The target was a peptidase inhibitor I78 family protein from Sphingomonadaceae: MKSTAFTLVTASALLVACAPTTHETPTAPAAHDTTPAPHQCQPEAASKLVGHAAPDDAQVKQRTGASTIRRIAPGDMVTHDFRVERITLAIDPAGKVVQAPCG

The starting design was an antibody Fv, its heavy chain (HC) and light chain (LC) each numbered sequentially: VH: QITLKESGPTLVKPTQTLTLTCTFSGFSLSEEYVAVSWIRQPPGKALEWLASIHWDDKEAYNPSLKSRLTVTKDTSKNQVVLTMTNMDPVDTATYYCARADSDSLDYWGQGTLVTVSS VL: DIQMTQSPSSLSTSVGDRVTITCRASQDITIALAWYQQKPGKAPKLLIYDADKLQSGVASRFSGSGSGTDFTFTISSLQPEDVATYFCQQYFLYPLTFGQGTKLEIK

The two are predicted to dock like this:
Amino acid sequence: MKSTAFTLVTASALLVACAPTTHETPTAPAAHDTTPAPHQCQPEAASKLVGHAAPDDAQVKQRTGASTIRRIAPGDMVTHDFRVERITLAIDPAGKVVQAPCG
Amino acid sequence: QITLKESGPTLVKPTQTLTLTCTFSGFSLSEEYVAVSWIRQPPGKALEWLASIHWDDKEAYNPSLKSRLTVTKDTSKNQVVLTMTNMDPVDTATYYCARADSDSLDYWGQGTLVTVSS
Amino acid sequence: DIQMTQSPSSLSTSVGDRVTITCRASQDITIALAWYQQKPGKAPKLLIYDADKLQSGVASRFSGSGSGTDFTFTISSLQPEDVATYFCQQYFLYPLTFGQGTKLEIK
Repeated sequence: MKSTAFTLVTASALLVACAPTTHETPTAPAAHDTTPAPHQCQPEAASKLVGHAAPDDAQVKQRTGASTIRRIAPGDMVTHDFRVERITLAIDPAGKVVQAPCG
Repeated sequence: QITLKESGPTLVKPTQTLTLTCTFSGFSLSEEYVAVSWIRQPPGKALEWLASIHWDDKEAYNPSLKSRLTVTKDTSKNQVVLTMTNMDPVDTATYYCARADSDSLDYWGQGTLVTVSS
Repeated sequence: DIQMTQSPSSLSTSVGDRVTITCRASQDITIALAWYQQKPGKAPKLLIYDADKLQSGVASRFSGSGSGTDFTFTISSLQPEDVATYFCQQYFLYPLTFGQGTKLEIK
């Protein structure tokens, strides 16, 4: 059994305009949890890697919470799946991170 | 019970277009992160991935064959169709469809041997 | 493309023996690796996914390990019904690619 079926219910897709409280917004991040969720990539932290030299695996894991790191060249065809623990670093030939999505 | 089955011609002449249908049951291509993949295996040789079509309509193709391949789906019929143009004797293989659930191929059809010969 | 190299290409051993098959990826694929069993005239069957996770309904004598580029598939005690060809497959990047297979036979 694959445990990756984290189903995000995106009930907000209806664009019912003006509909109040139509969805649970992930609000203030739980950034103040004393223990970060293990093996979950934090998108806000990951985005801070963009524009800088790609860190080593230990630094990426520490700074983003990811436990799986997919390092690619820009233009590589990534698989069309989602993993809560994975970060993908697109790294240009100069070693700079140009994209860093979680998932 | 998840099952998949390939159907289509078993003999094709060089230059013709091959059309194979995968009919499946026990799951739907509307299920998130589910895909159907096409894989072939020439007799006595390694498996080769051809194409995948996903729950959200995205398609992926083996770049070495992309100009020859088209994959489509009809979710209401639980069917996926592979079209491969300009067949050649080197394309003789058993063709499989398989379910992909996020990352691996967990259920396979029985396969259909397609022979390309004059 | 990521090339998957299996070793050995064939193996003959006795019932009850421990069997080890290796798979090497041409680049780091993290844990995105599956192992399949294929009996003659049949479709492949998934045994192991994510390098070390046992697929539901698969016997516990099968196991996998590794990460990065080097992966190992193990049968702890070979049974007669395990005669088959075994393949690894990466799903780190498209195109998805398979090892060439290891044919396992009983002496």

Nothing was measured in a lab: all structures were computed, and each effect was judged from the predicted interface.

## Round 1: HC D101->W

HC D101, in CDR-H3, lay against target K2. Replacing it with tryptophan was predicted to be neutral, and the starting design was retained. The indole found no lasting partner, which suggested that the contact with K2 contributed little at this stage.

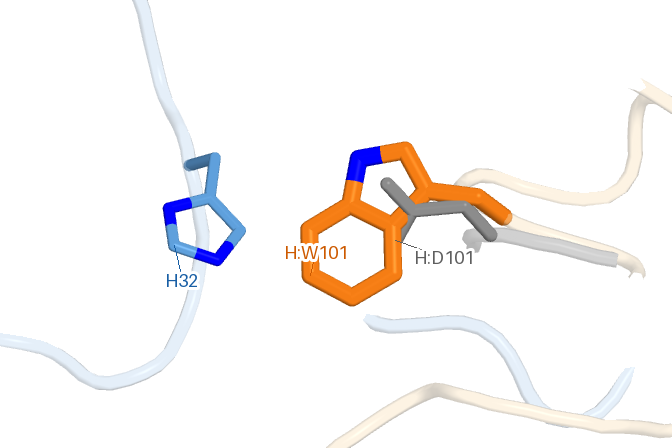
HC D101->W near target H32, with the old binder overlaid on the new pose, the old side chain gray, the new one orange and the target blue. These views use one predicted model apiece and draw its polar contacts as dashes; some don't hold up in repeat predictions, and the text doesn't count them.

## Round 2: LC T30->K and LC S56->A

LC T30 in CDR-L1 touched target T68, while LC S56 in CDR-L2 had no consistent contact. Together the mutations were predicted to be deleterious. The antibody could no longer be placed reliably on the target. A long, charged lysine may have fitted poorly where the compact threonine had been, but neither mutation was tested alone.

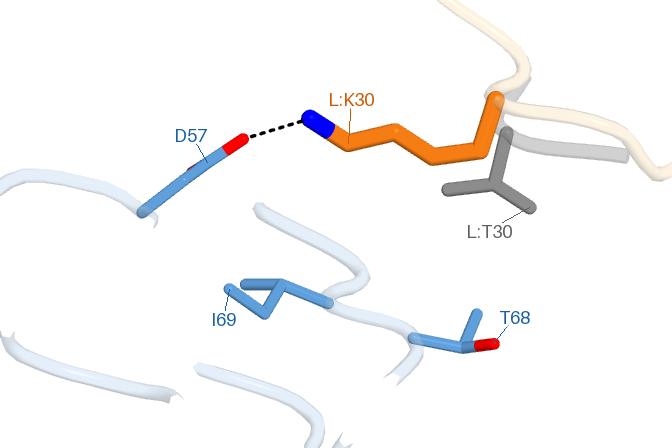
LC T30->K with target D57, T68 and I69.

## Round 3: HC S102->N

HC S102 in CDR-H3 only grazed target D81. Asparagine here was predicted to be neutral and was not carried forward. Its longer side chain made a hydrogen bond to the backbone of target F82. Such a bond may bring little net gain, because both partners must first give up bonds to water.

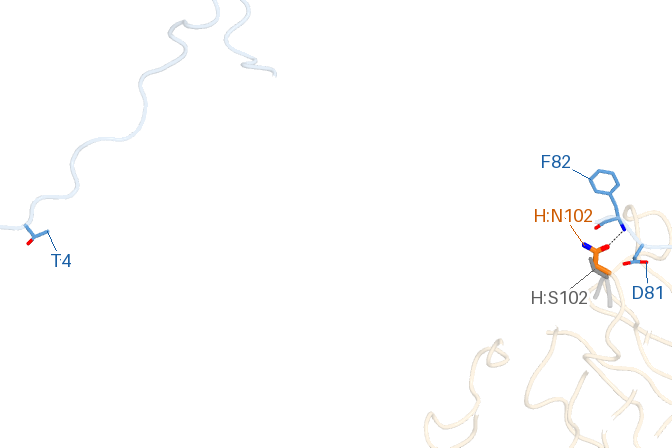
HC S102->N beside target T4, D81 and F82.

## Round 4: LC F92->A

LC F92 in CDR-L3 rested against target R70 and also formed a backbone hydrogen bond to it. Trimming it to alanine was predicted to be deleterious, and no dependable binding pose emerged. Alanine has the same backbone groups, so the likely loss was the aromatic ring, whose broad face suits an arginine neighbour.

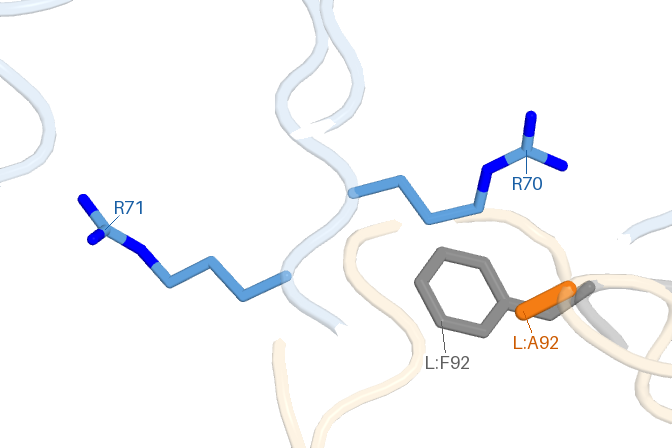
LC F92->A next to target R70 and R71.

## Round 5: HC Y33->F and HC D101->L

HC Y33 in CDR-H1 contacted target D81 and F82, and HC D101 met target K2. The predicted effect of the pair was neutral, leaving the starting design in place. The pose shifted, with HC F33 touching only F82 and HC L101 making no steady contact. Neither the tyrosine hydroxyl nor the aspartate charge appeared essential in this setting.

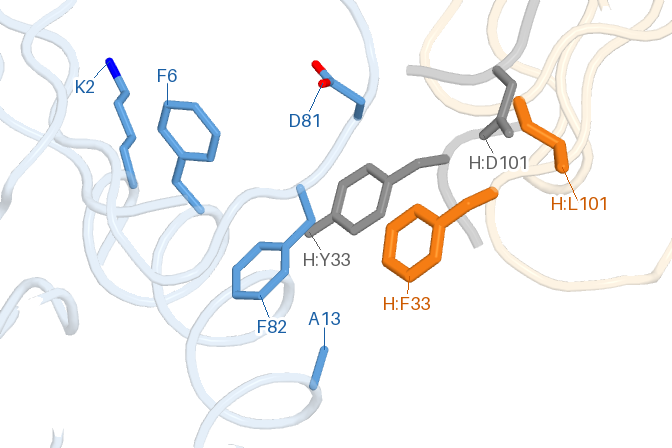
HC Y33->F and HC D101->L with target residues including K2, D81 and F82.

## Round 6: HC K58->S and LC T30->P

HC K58 in CDR-H2 leaned on target H80, and LC T30 on target T68. This combination was predicted to be deleterious. The resulting pose was too uncertain for its contacts to be read. Serine may have removed support from H80, or proline may have distorted CDR-L1 by restricting its backbone.

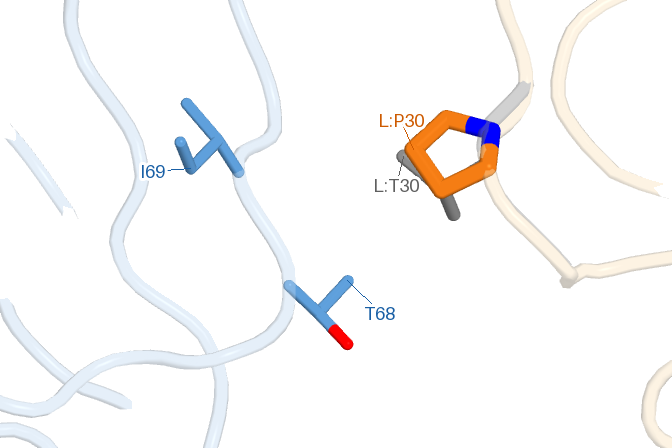
LC T30->P near target T68 and I69, with the variant overlaid on the earlier design's pose.

## Round 7: HC S102->K and LC Y49->Q

HC S102 brushed target D81, and the framework residue LC Y49 sat against target K2. Changing both was predicted to be beneficial, and this variant became the best design so far. The contacts did not explain why: LC Q49 had no steady partner, and HC K102 brought its positive charge close to that of target R83. Neither mutation could be credited separately.

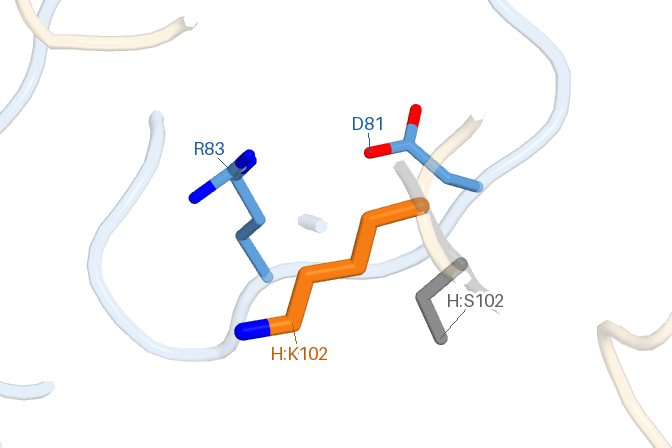
HC S102->K near target D81 and R83, with the old binder overlaid on the new pose.

## Round 8: HC D103->E

HC D103 in CDR-H3 touched target T79 and lay near the like charge of target D81. Lengthening it to glutamate was predicted to be beneficial, and the mutation was kept. HC E103 packed against both T79 and D81, although the negative charges remained close. Target H80 gained contact with LC Y94 while losing HC W55 and HC D56. The extra methylene may have improved packing in this particular pose.

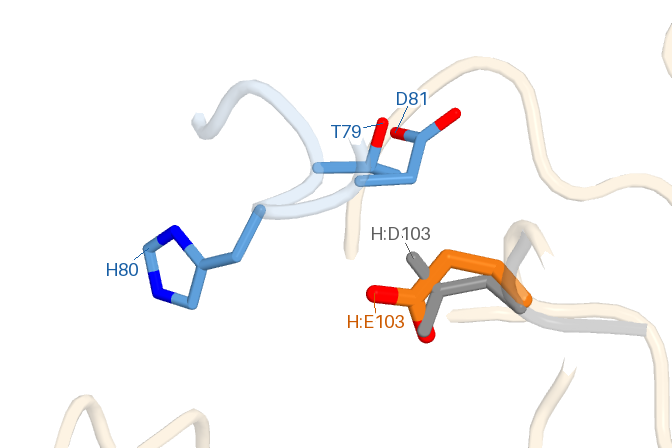
HC D103->E with target T79, H80 and D81, the old binder superimposed on the new pose.

## Round 9: HC K102->N and LC I31->D

HC K102 pressed against the similarly charged target R83, while LC I31 in CDR-L1 had no regular partner. The pair was predicted to be beneficial and joined the best design so far.

In a shifted pose, HC N102 touched target D81 and hydrogen-bonded to the backbone of F82, while LC D31 formed a salt bridge with R83. HC W55 and HC D56 returned to target H80. Exchanging repulsion for attraction at R83 was a plausible reason, though the mutations were not separated, and asparagine had been neutral against serine in round 3.

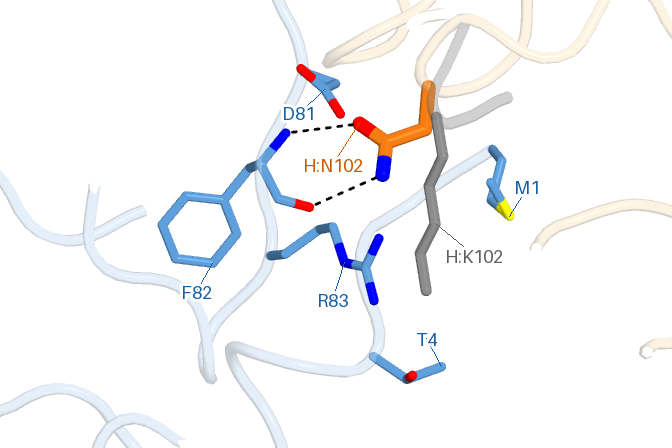
HC K102->N with target residues including D81, F82 and R83.

## Round 10: HC D56->E

HC D56 in CDR-H2 packed against target H80 and hydrogen-bonded to it. Here, glutamate was predicted to be deleterious. HC E56 made no stable contact, HC W55 also lost H80, and LC F92 lost a contact with target I72. Since the charge was unchanged, the shorter reach of aspartate probably suited this histidine better.

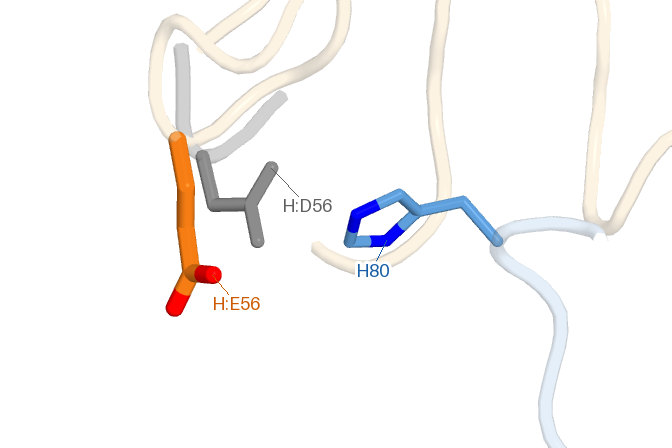
HC D56->E beside target H80.

## Round 11: HC S104->I

HC S104 in CDR-H3 had no persistent target contact in the best design so far. Isoleucine was predicted to be beneficial and was carried forward. It made no steady contact either, while HC E103 stopped packing against target H80 and LC Y91 lost a backbone hydrogen bond to target T79. The contacts thus left the gain unexplained, though a branched side chain might have influenced the loop's shape.

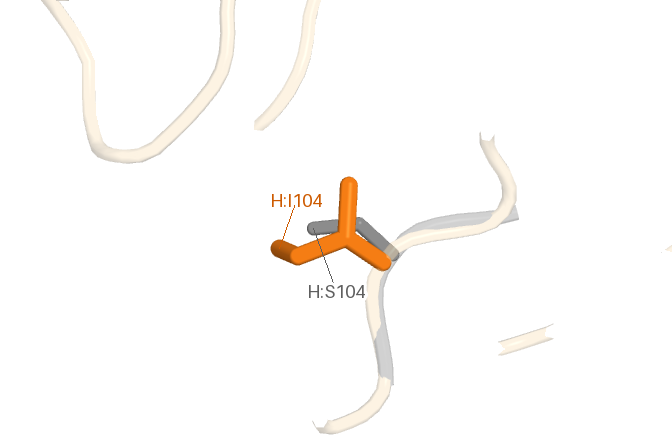
HC S104->I, with no target residue near enough to be drawn.

## Round 12: HC E103->D and LC Y91->H

HC E103 contacted target T79 and D81 and hydrogen-bonded to the backbone of H80, while LC Y91 in CDR-L3 skimmed T79. The prediction for the pair was neutral, so neither was adopted.

HC D103 kept T79 and the hydrogen bond, but sat near the charge of D81 without packing against it. LC H91 remained marginal, and LC D50 gained a salt bridge with target R83. The advantage of glutamate in round 8 may have depended on its surroundings, or its loss may have been offset here.

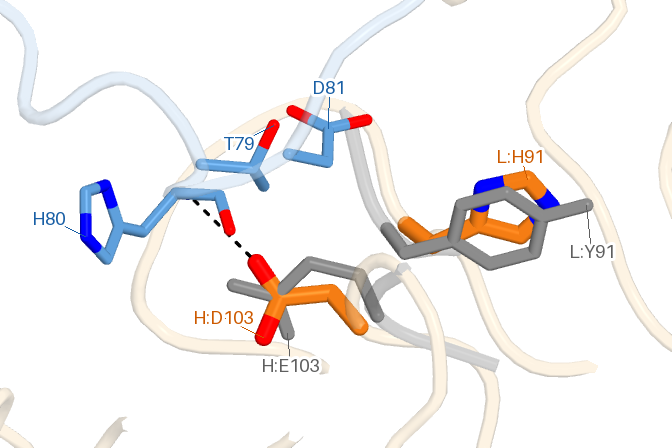
HC E103->D and LC Y91->H with target T79, H80 and D81.

## Round 13: HC D56->T and LC Y94->W

HC D56 held target H80. LC Y94 in CDR-L3 lay along target M77, V78 and T79, paired its backbone with that of M77, and hydrogen-bonded to the backbone of H80. Mutating both was predicted to be strongly deleterious.

HC T56 and HC W55 lost touch with H80. LC W94 retained the M77 pairing but bonded to the backbone of V78 instead of H80. Disturbing H80 from both antibody chains at once may account for the size of the drop.

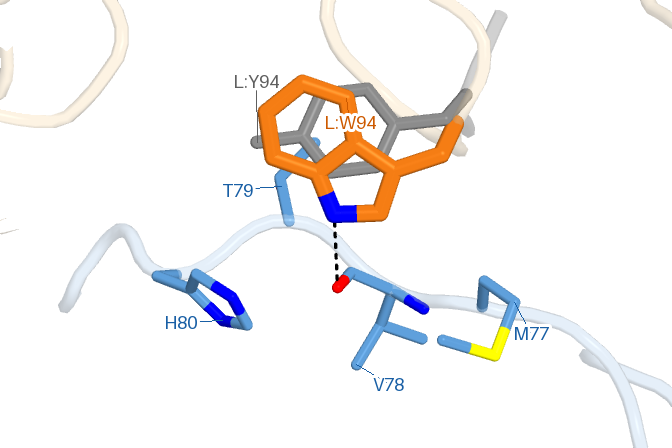
LC Y94->W along target M77, V78, T79 and H80.

## Round 14: HC E103->L and LC F92->W

HC E103 touched target T79 and D81 and bonded to the H80 backbone, while LC F92 engaged target R70. A strongly deleterious effect was predicted for this pair.

HC L103 preserved the packing, but its nonpolar side chain could not make the hydrogen bond. LC W92 kept R70 and spread onto target T68, R83 and R86, while HC W55 and HC D56 lost H80. The broader packing and new polar contacts elsewhere apparently did not compensate, and either mutation could have been responsible.

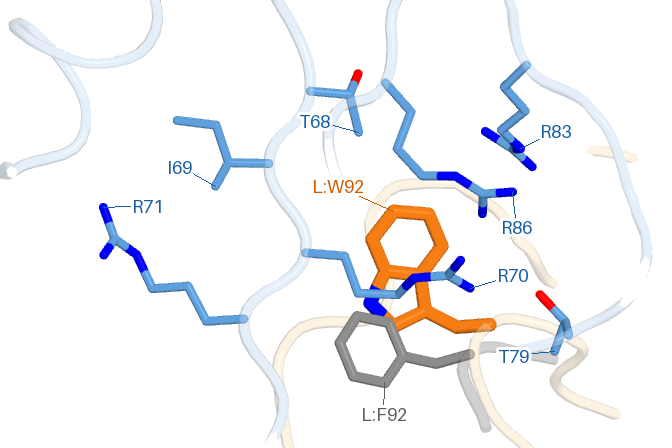
LC F92->W among target residues including T68, R70, R83 and R86.

## Round 15: HC N102->S and LC Y94->F

HC N102 and LC Y94 both hydrogen-bonded to the target backbone, at F82 and H80 respectively. Their joint replacement was predicted to be strongly deleterious.

Both bonds vanished. HC S102 scarcely reached target D81, and LC F94, lacking the hydroxyl, kept its packing and its backbone pairing with target M77. H80 also exchanged its hydrogen bond with HC D56 for one with HC H54. The lost polar anchors were a likely cause, though their separate shares were unknown.

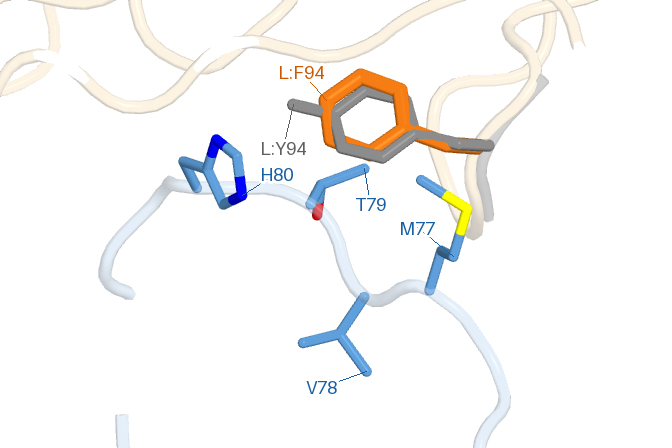
LC Y94->F with target M77 through H80, the old binder overlaid on the new pose.

## Round 16: HC Y33->W and HC Y61->D

HC Y33 rested on target D81 and F82, whereas HC Y61 in CDR-H2 hardly met target M77. These mutations were predicted to be neutral and were not kept. HC W33 preserved the old contacts and added target H80, while HC D61 stayed peripheral. Taken with round 5, this suggested that HC position 33 accepted aromatic rings of different sizes.

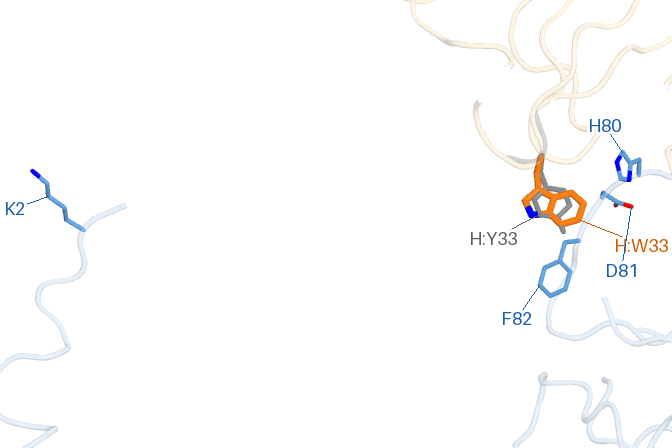
HC Y33->W near target K2, H80, D81 and F82.

## Round 17: HC D56->K and HC E103->D

HC D56 hydrogen-bonded to target H80, and HC E103 bonded to that residue's backbone while touching T79 and D81. The double mutation was predicted to be strongly deleterious.

HC K56 found no steady partner, although HC H54 and LC Y94 gained hydrogen bonds to H80. HC D103 kept T79 and its backbone bond. Because that aspartate had been tolerated in round 12, the charge reversal at HC position 56 was the likelier cause, though it was not isolated.

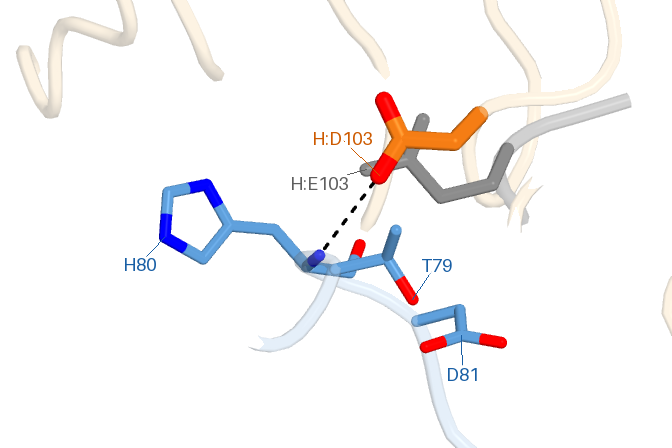
HC E103->D beside target T79, H80 and D81.

## Round 18: LC Y94->W

LC Y94, which lined target M77 through T79 and bonded to the H80 backbone, was now changed alone. Tryptophan was predicted to be deleterious. It kept the M77 backbone pairing and touched H80, but lost the V78 contact and the hydrogen bond to H80. Tyrosine's size and hydroxyl seemed to fit this loop better. The larger drop in round 13 implied that HC D56->T had added harm there.

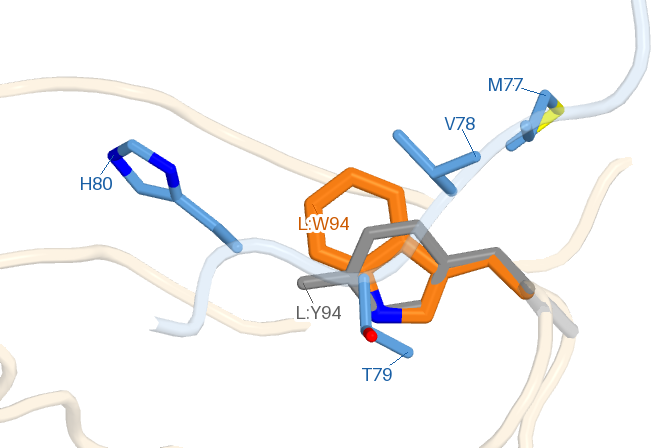
LC Y94->W with target M77, V78, T79 and H80.

## The resulting design and the target's preferences

The best design overall was the one from round 11: VH: QITLKESGPTLVKPTQTLTLTCTFSGFSLSEEYVAVSWIRQPPGKALEWLASIHWDDKEAYNPSLKSRLTVTKDTSKNQVVLTMTNMDPVDTATYYCARADNEILDYWGQGTLVTVSS VL: DIQMTQSPSSLSTSVGDRVTITCRASQDITDALAWYQQKPGKAPKLLIQDADKLQSGVASRFSGSGSGTDFTFTISSLQPEDVATYFCQQYFLYPLTFGQGTKLEIK

It differed from the start by HC S102->N, HC D103->E, HC S104->I, LC I31->D and LC Y49->Q. Together these were predicted to be strongly beneficial, and the interface was modelled with confidence.

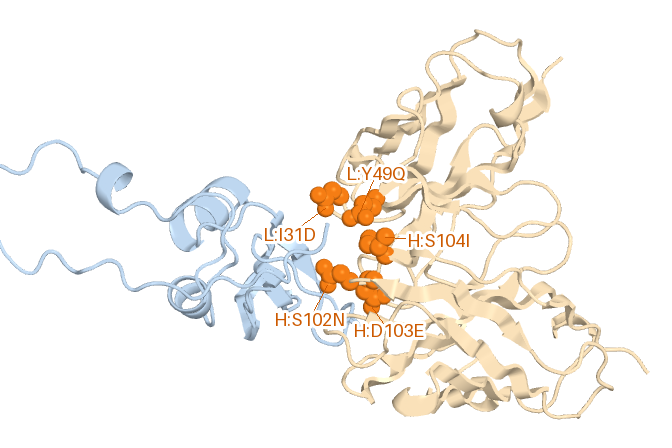
The whole final complex, with the target pale blue, the binder pale orange and the side chains that differ from the start as orange spheres.

The predictions favored a binder that gripped the target loop from M77 to R83, centred on H80. The clearest preferences were a short acidic side chain at HC 56, supported around H80 by HC H54, W55 and K58, and a tyrosine at LC 94, which combined packing with hydrogen bonds to the target backbone. Phenylalanine at LC 92 suited target R70 on a nearby strand.

The favored designs also had polar side chains, HC N102 and HC E103, reaching the target backbone, and an acid at LC 31 facing target R83, although the gains at HC 102 and LC 31 came only in combination. Isoleucine was favored at HC 104 without a steady contact. HC 33 accepted each aromatic residue tried, and HC 101 was tolerant in the starting design.

The predictions argued against lengthening HC D56, enlarging LC Y94 or removing the ring of LC F92. On the weaker evidence of paired mutations, they also disfavored threonine or lysine at HC 56, lysine or proline at LC 30, and stripping away the polar groups that bonded to the backbone of target H80 and F82.